# Reshaping a minibinder against a TACK group thioesterase domain-containing protein

An arginine stands out at this binding site, placing a positive charge on a loop beside a patch of isoleucines, tyrosine and tryptophan. It belongs to the target, a thioesterase domain-containing protein from the TACK group, and the design facing it is a 71-residue minibinder.

Target sequence, possibly one domain of the protein: MPAVEDAPYPRLLGIREELRERGRVVVAMDVDPGRHMNAMGVVHGGAIASLVDSAAGRAVASMIGGDARMATIELKVNYIQPSRGGTIRAEGRVVHAGTRIAVVEVDVTQDGSLVAKALATYYLWSSPPADHGAVNRST

Starting binder: SALQEMKDAAQEVIDYRNAGNTNPNALIPTLMELKEWKGYLTDKQVVDIQKKAQGAFGTQVSDERVKEILS

Predicted structure:
């Protein structure tokens, strides 16, 4: 899990991390016409959503550790303006972190303009002790 | 304790639902986590936690589906 930024899918899209603070991460993606476009020559909504998911997951990981076990409960992306090239950035900011549920707000921007806005909700796993079934600590 | 961990997980999912989230997607991973912890709980404790968390979502997830997840 320490290789969240090295995971295959973000790597395929060329997503890089530019900033990491506790609960706040910025990622960037340089638009590549061979990878990121839809049939109309606009950056694919799936690529934007992937950038969002990367920013949000990393923001949660910055608070709970790089080996964090999490699952997406929901992700809503509002696509606001098209992008046709250049660099797109996503800033994930954790707005709530409970023991099991985290909520992250994501702003996707380019050249000072909002390209998309998203909210993501993650379930965070609590792991049993390493020797599963043998630990009596809970008793 | 394992009981307190899973009671806290159930309560957080209940709070999520009561805050206005009607999507049962939070229940599924909660039950999967409960399955991982079953060896640290009595059968009654597992059922109590399951019913409390499931009950927050009414009939959105069937008893049969829940049993499959926990089996």

All structures and binding effects here are computed, so experiments could tell a different story. Each mutant is made from and compared with the parent, the best design so far, and its replacements are discarded unless it becomes the new parent.

## 1. S1Y, N23Q and E33M

Binder S1 has no lasting target contact, and N23 hydrogen-bonds to target E74. Binder E33, on helix 2, forms a salt bridge with target R100, hydrogen-bonds to Y123 and S126, and rests against W125. Should S1Y with N23Q and E33M be avoided?

Prediction: Yes, modelled binding drops sharply, and no reliable bound arrangement emerges. Removing the charge opposite R100 is a plausible cause, though the other replacements may contribute.

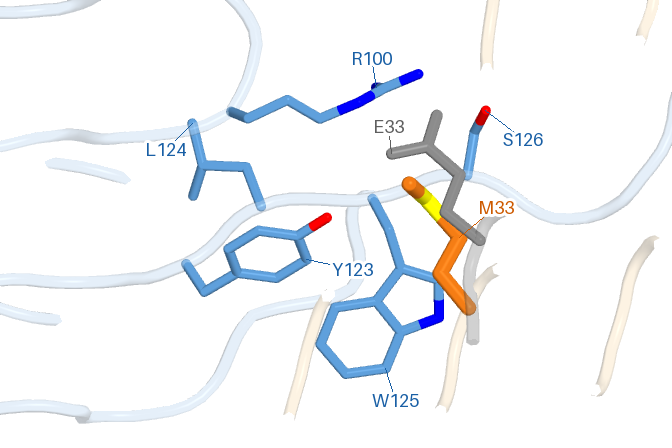
Binder replacement E33M near target R100, Y123, W125 and S126, with the old side chain gray, the new one orange and target residues blue. Each close-up shows one of several predicted models, with close polar atoms joined by dashes; the text counts only contacts that most of the models share.

## 2. N25L

Binder N25, on helix 2, only grazes target I73. Does N25L compromise recognition of the target?

Prediction: Yes, recognition is expected to suffer. The binder can no longer be placed with confidence, and the asparagine's faint contact does not explain why.

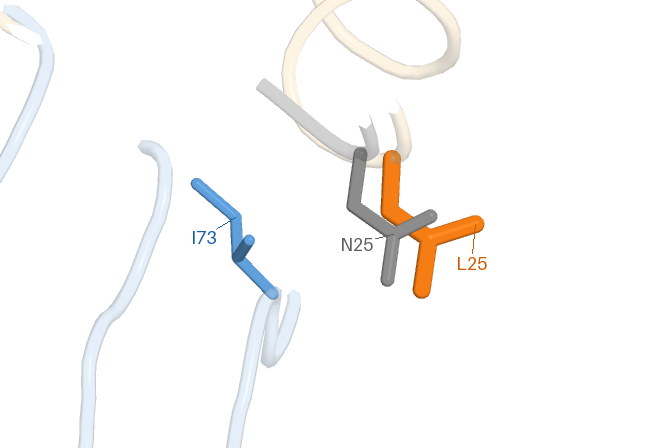
Binder replacement N25L beside target I73.

## 3. A26I

Binder A26, on helix 2, scarcely reaches the target's strand residues I73 and Y123. What's the verdict on A26I?

Prediction: Favourable: computed binding improves, and this mutant becomes the parent. The isoleucine settles against target I73, I101 and Y123, probably filling hydrophobic space that alanine leaves open. Meanwhile, binder E12 loses its contacts with target G98 and T99.

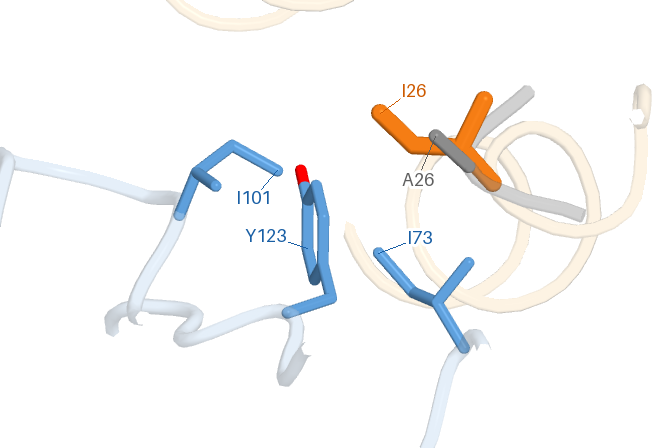
Binder replacement A26I with target I73, I101 and Y123.

## 4. P29F and E33D

On helix 2, binder P29 lies against target Y123 and W125. Binder E33 pairs with target R100, touches W125 and hydrogen-bonds to Y123 and S126. Should P29F and E33D go into the affinity-maturation round?

Prediction: Yes; they seem to boost modelled binding, and both are carried forward. F29 spans target A71, I73, Y123 and W125, while D33 keeps the links to R100 and Y123. Binder E12 regains target G98 and T99, though binder I26 leaves Y123. Broader hydrophobic coverage may explain the gain, but neither replacement is tested alone.

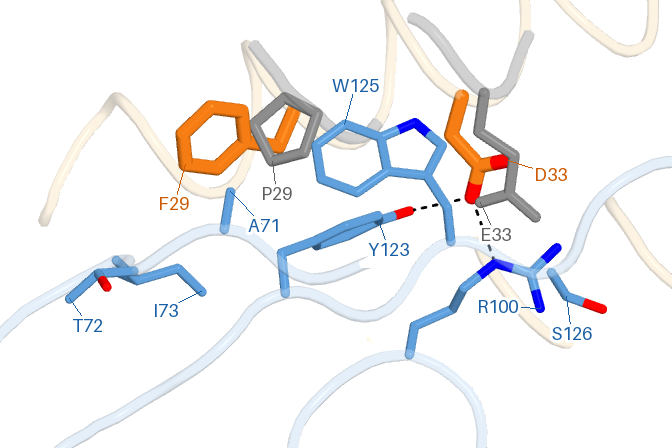
Binder replacements P29F and E33D among target A71, I73, R100, Y123 and W125.

## 5. E12D

Binder E12, on helix 1, nestles against target G98 and R100, hydrogen-bonding to the T99 side chain and the backbone of T99, R100 and I101. What is the net effect on binding when the parent takes on E12D?

Prediction: A net loss in computed binding. Aspartate keeps the backbone bonds to T99 and R100 but loses the other hydrogen bonds. With the charge unchanged, the shorter reach is the likely problem.

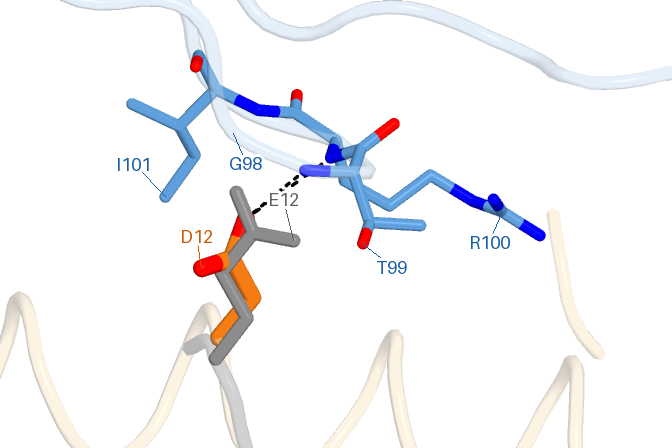
Binder replacement E12D at target G98, T99, R100 and I101.

## 6. E12G, T30V and E36L

Binder E12 holds the target loop around T99. On helix 2, T30 brushes target Y123, and E36 forms a salt bridge with target R69. Should E12G with T30V and E36L be avoided?

Prediction: Yes, predicted binding drops steeply. V30 meets target Y123 and L36 meets P128, but the loop hydrogen bonds and the R69 salt bridge vanish. The new nonpolar contacts apparently cannot compensate, and glycine may also loosen helix 1.

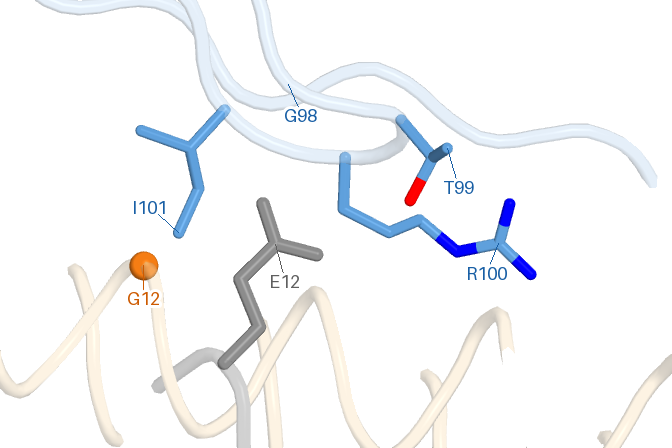
Binder replacement E12G beside the target segment from G98 to I101.

## 7. N23I and D33F

Binder loop residue N23 touches target I73 and hydrogen-bonds to its backbone. Binder D33 pairs with target R100, bonds to Y123 and contacts W125. Do N23I and D33F compromise recognition of the target?

Prediction: Yes, modelled recognition is severely compromised, leaving no trustworthy complex. Neither new side chain can form hydrogen bonds or salt bridges, so the damage could come from either position.

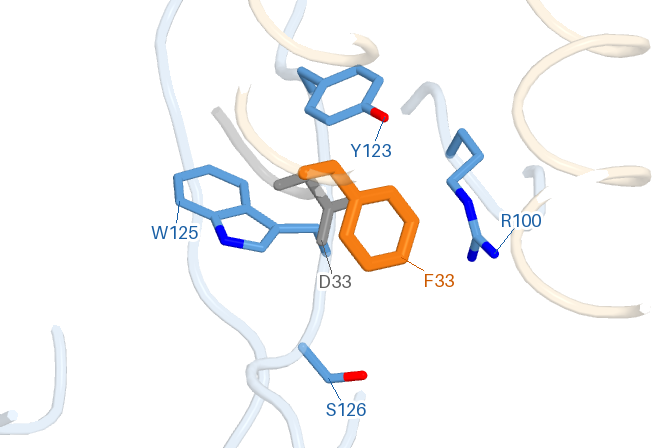
Binder replacement D33F with target R100, Y123, W125 and S126.

## 8. E12T and Y16F

Binder E12 hydrogen-bonds along target T99 to I101, and Y16, a turn further along helix 1, leans on target I101 and T121. What's the verdict on E12T with Y16F?

Prediction: Unfavourable, with weaker binding expected. T12 touches target R100 and I101 without hydrogen-bonding, F16 contacts I73 and I101, and binder D33 loses its salt bridge. Threonine's short, uncharged side chain is the likelier culprit, although this mutant does not isolate it.

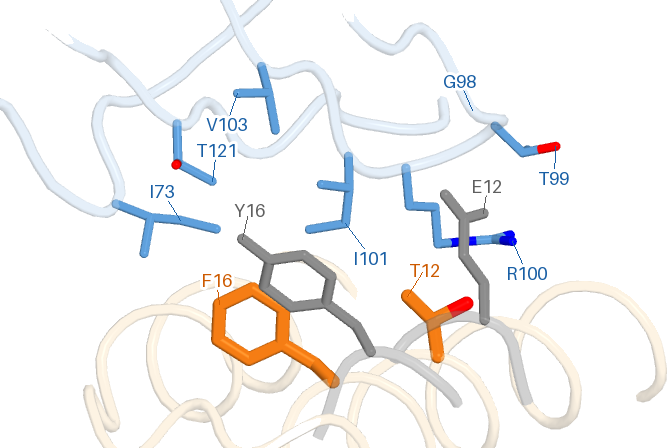
Binder replacements E12T and Y16F near target I73, T99, R100, I101 and T121.

## 9. I26A

In the present parent, binder I26 sits against target I73 alone. Should I26A go into the affinity-maturation round?

Prediction: Optional; computed binding seems about the same, and the parent keeps I26. Alanine only skims target I73 and Y123, but binder N25 gains contact with I73, including a backbone hydrogen bond. With binder F29 now covering this patch, bulk at position 26 may matter less.

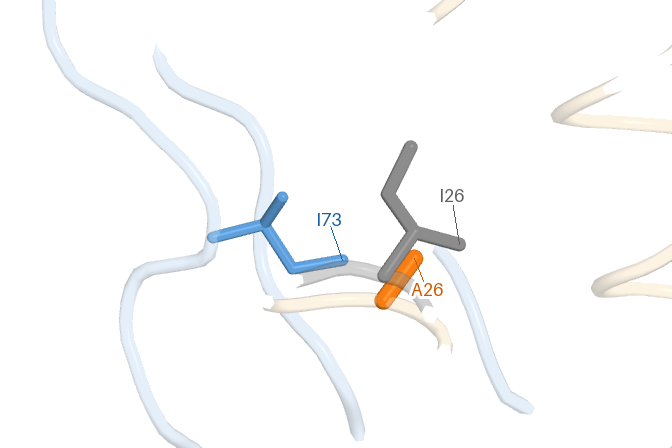
Binder replacement I26A next to target I73.

## 10. T30F

Binder T30, on helix 2, makes only glancing contact with target Y123. What is the net effect on binding when the parent is altered to give the T30F mutant?

Prediction: A net gain in predicted binding, so F30 joins the parent. Its ring rests on Y123, while binder I26 regains target I101 and Y123. The larger, nonpolar side chain probably buries the tyrosine more fully.

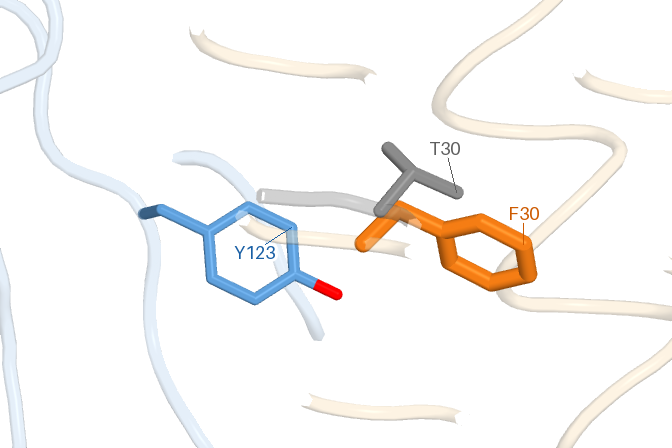
Binder replacement T30F beside target Y123.

## 11. Y16N

The ring of binder Y16 lies against the target's strand residues I101 and T121. Should Y16N be avoided?

Prediction: Yes, modelled binding drops. Asparagine reaches only I101, and binder I26 loses target I101 and Y123. A small polar side chain seems to cover this largely nonpolar surface less well than a ring.

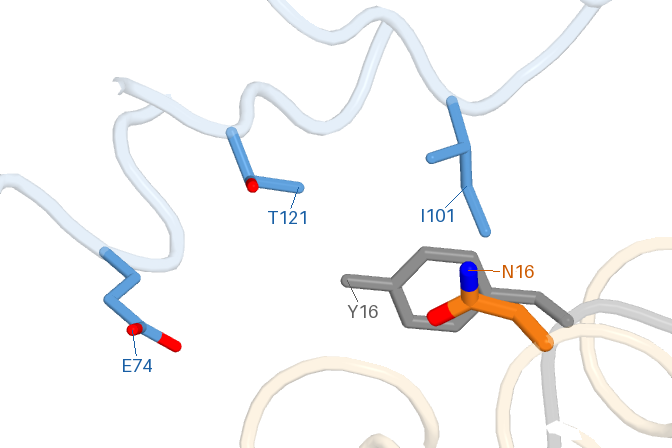
Binder replacement Y16N with target E74, I101 and T121.

## 12. Y16L, D33E and Y40D

Binder Y16 contacts target I101 and T121, while D33 engages target R100, Y123 and W125. Binder Y40, ending helix 2, touches target P128 and A134 and hydrogen-bonds to the P129 backbone. Do Y16L, D33E and Y40D compromise recognition of the target?

Prediction: Yes, recognition is expected to be much poorer. L16 retains I101 and E33 keeps the salt bridge, but D40 hardly reaches P128. Losing a ring against the prolines may be costly, though the blame cannot be assigned to one replacement.

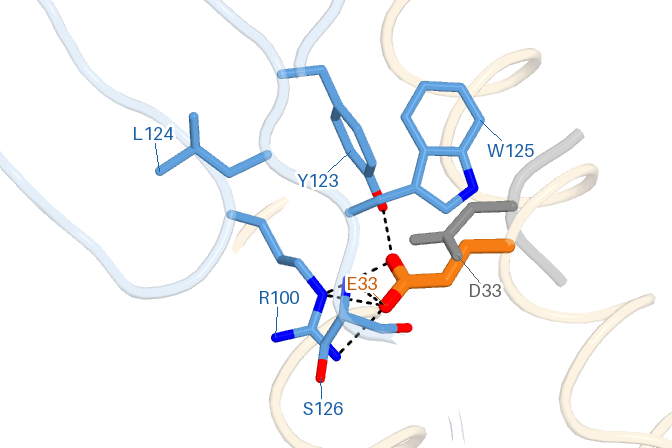
Binder replacement D33E near target R100, Y123, W125 and S126.

## 13. E5V, F29L and D33E

Binder E5, on helix 1, and D33 both form salt bridges with target R100. Binder F29 covers target A71, I73, Y123 and W125. What's the verdict on E5V with F29L and D33E?

Prediction: Unfavourable, with weaker computed binding. V5 loses its salt bridge and L29 misses I73, while E33 still pairs with R100. Either loss could matter, and a cost from the longer acid cannot be excluded.

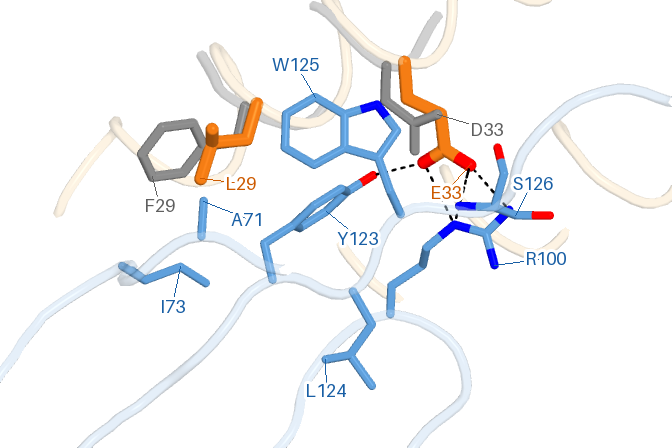
Binder replacements F29L and D33E among target A71, I73, R100, Y123 and W125.

## 14. N25L, I26A and D43S

Binder N25 grazes target I73, and I26 contacts target I73, I101 and Y123. Binder D43, on helix 3, has no steady target partner. Should N25L, I26A and D43S go into the affinity-maturation round?

Prediction: Yes; together they seem to boost modelled binding, and all enter the parent. L25 presses on I73, A26 makes only light contact, and S43 stays off the interface. Binder N23 gains contact with I73 and a hydrogen bond to target E74.

N25L alone is unfavourable in the starting design, which also has A26. Perhaps the leucine needs F29, F30 and D33 to seat helix 2, though D43S could also play a part.

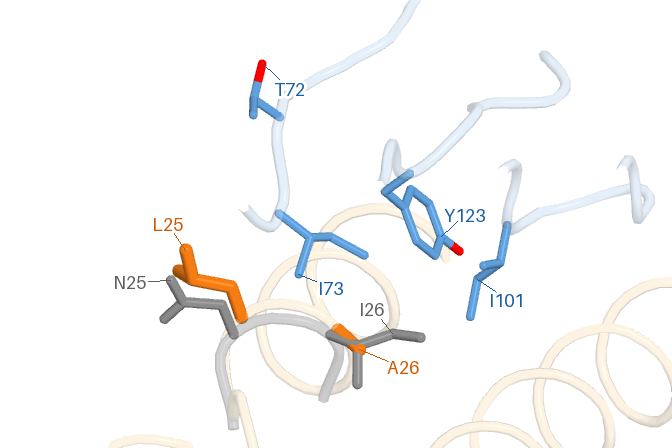
Binder replacements N25L and I26A with target T72, I73, I101 and Y123.

## 15. Y16F and L41M

Binder Y16 now rests on target I101, and loop residue L41 brushes target V135, N136 and R137. What is the net effect on binding when the parent acquires Y16F and L41M?

Prediction: Essentially no net effect is expected, and the parent stays as it is. F16 contacts target I101 and T121, while M41 just reaches N136. This suggests that the ring at position 16 matters more than its hydroxyl.

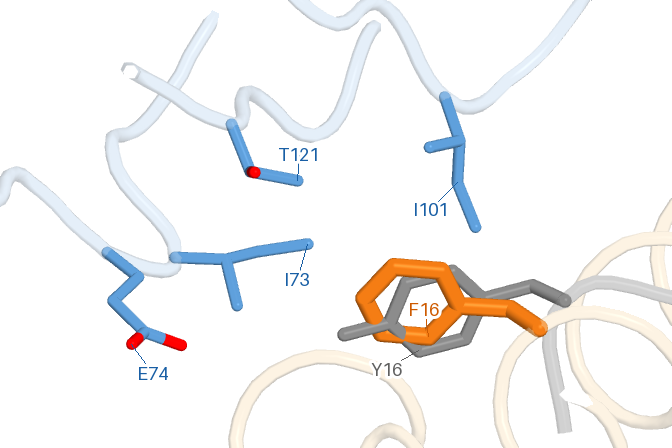
Binder replacement Y16F near target I73, E74, I101 and T121.

## 16. F29M, D33Q and L41V

Binder F29 spans target A71, I73, Y123 and W125, and D33 bonds to target R100 and Y123. Binder L41 lightly touches target V135 to R137. Should F29M with D33Q and L41V be avoided?

Prediction: Yes, computed binding falls a long way. M29 misses A71 and I73, Q33 keeps the Y123 hydrogen bond without the salt bridge, and V41 remains peripheral. Binder N23 also loses its bond to target E74. Reduced coverage and lost charge probably add up.

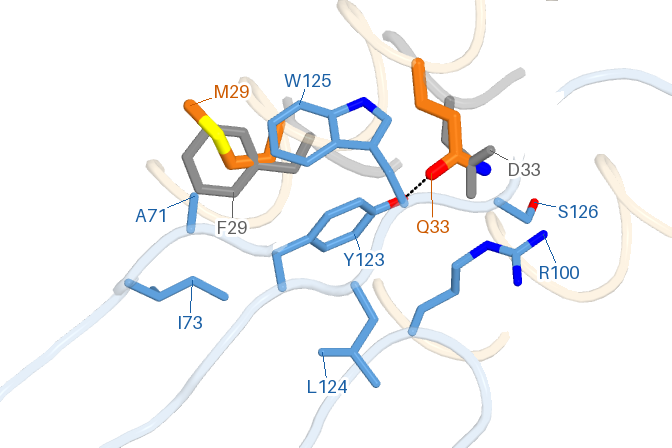
Binder replacements F29M and D33Q with target A71, I73, R100, Y123 and W125.

## 17. V13A, L25F and E36R

Binder V13, on helix 1, skims target I101 and Y123. Binder L25 sits on target I73, and E36 pairs with target R69. Do V13A, L25F and E36R compromise recognition of the target?

Prediction: Yes, predicted recognition is badly compromised. A13 makes little contact, F25 leaves I73, and R36 only brushes target W125 to P128. Binder W37 also loses its bond to target S126. Reversing the charge near R69 may cause repulsion, and phenylalanine may not fit where leucine does.

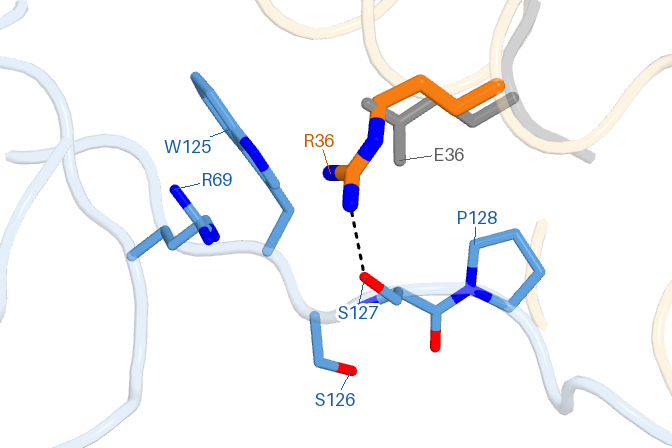
Binder replacement E36R with target R69 and W125 to P128.

## 18. N23F and W37Y

Binder N23 hydrogen-bonds to target E74 and the I73 backbone. Binder W37, on helix 2, bonds to the target's S126 backbone and lies along S127, P128 and P129. What's the verdict on N23F with W37Y?

Prediction: Unfavourable, with weaker modelled binding. F23 forfeits the hydrogen bonds, while Y37 bonds to the S127 backbone and rests only on P128. Binder E5 also loses its salt bridge. Missing polar contacts and a smaller ring are both plausible causes.

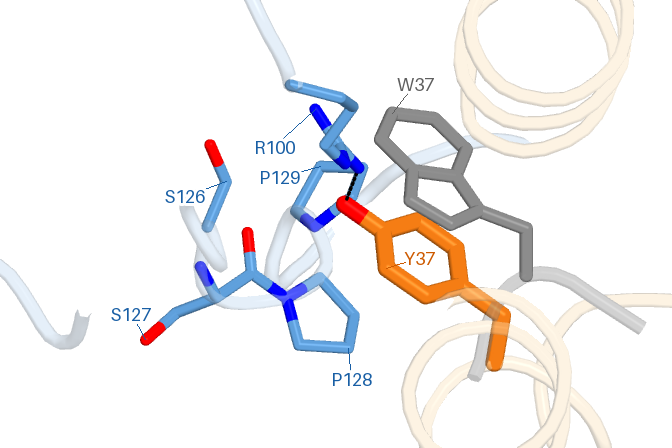
Binder replacement W37Y near target R100 and S126 to P129.

## Which design comes out ahead?

Mutant 14 is the best overall, with a confidently modelled interface and far better predicted binding than the start. It carries N25L, P29F, T30F, E33D and D43S, with position 26 back to alanine.

Final binder: SALQEMKDAAQEVIDYRNAGNTNPLALIFFLMDLKEWKGYLTSKQVVDIQKKAQGAFGTQVSDERVKEILS

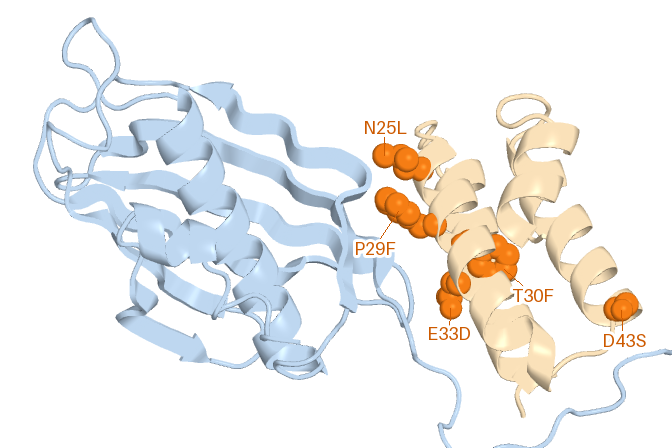
The whole final complex, with the target pale blue, the binder pale orange and side chains that differ from the start as orange spheres.

## What does this target want from a binder?

The predictions favour acidic side chains around a hydrophobic centre. Binder E5 and D33 pair with target R100, and binder E36 with target R69. Glutamate is preferred at binder position 12, apparently for the reach to hydrogen-bond along target T99 to I101.

In the centre, the favoured design places F29 and F30 against target Y123, with F29 extending to A71, I73 and W125. Once these rings are present, leucine suits binder position 25 and alanine suffices at 26. Binder position 16 favours an aromatic ring against target I101. At the edges, binder N23 supplies hydrogen bonds to target I73 and E74, while binder W37 and Y40 cover target P128 and P129.

The predictions argue against shortening binder E12 or making position 16 small and polar. They also disfavour neutralising or reversing the interface acids, making position 23 hydrophobic, and shrinking the rings at 29, 37 and 40, although those warnings rest on mutants with several replacements at once.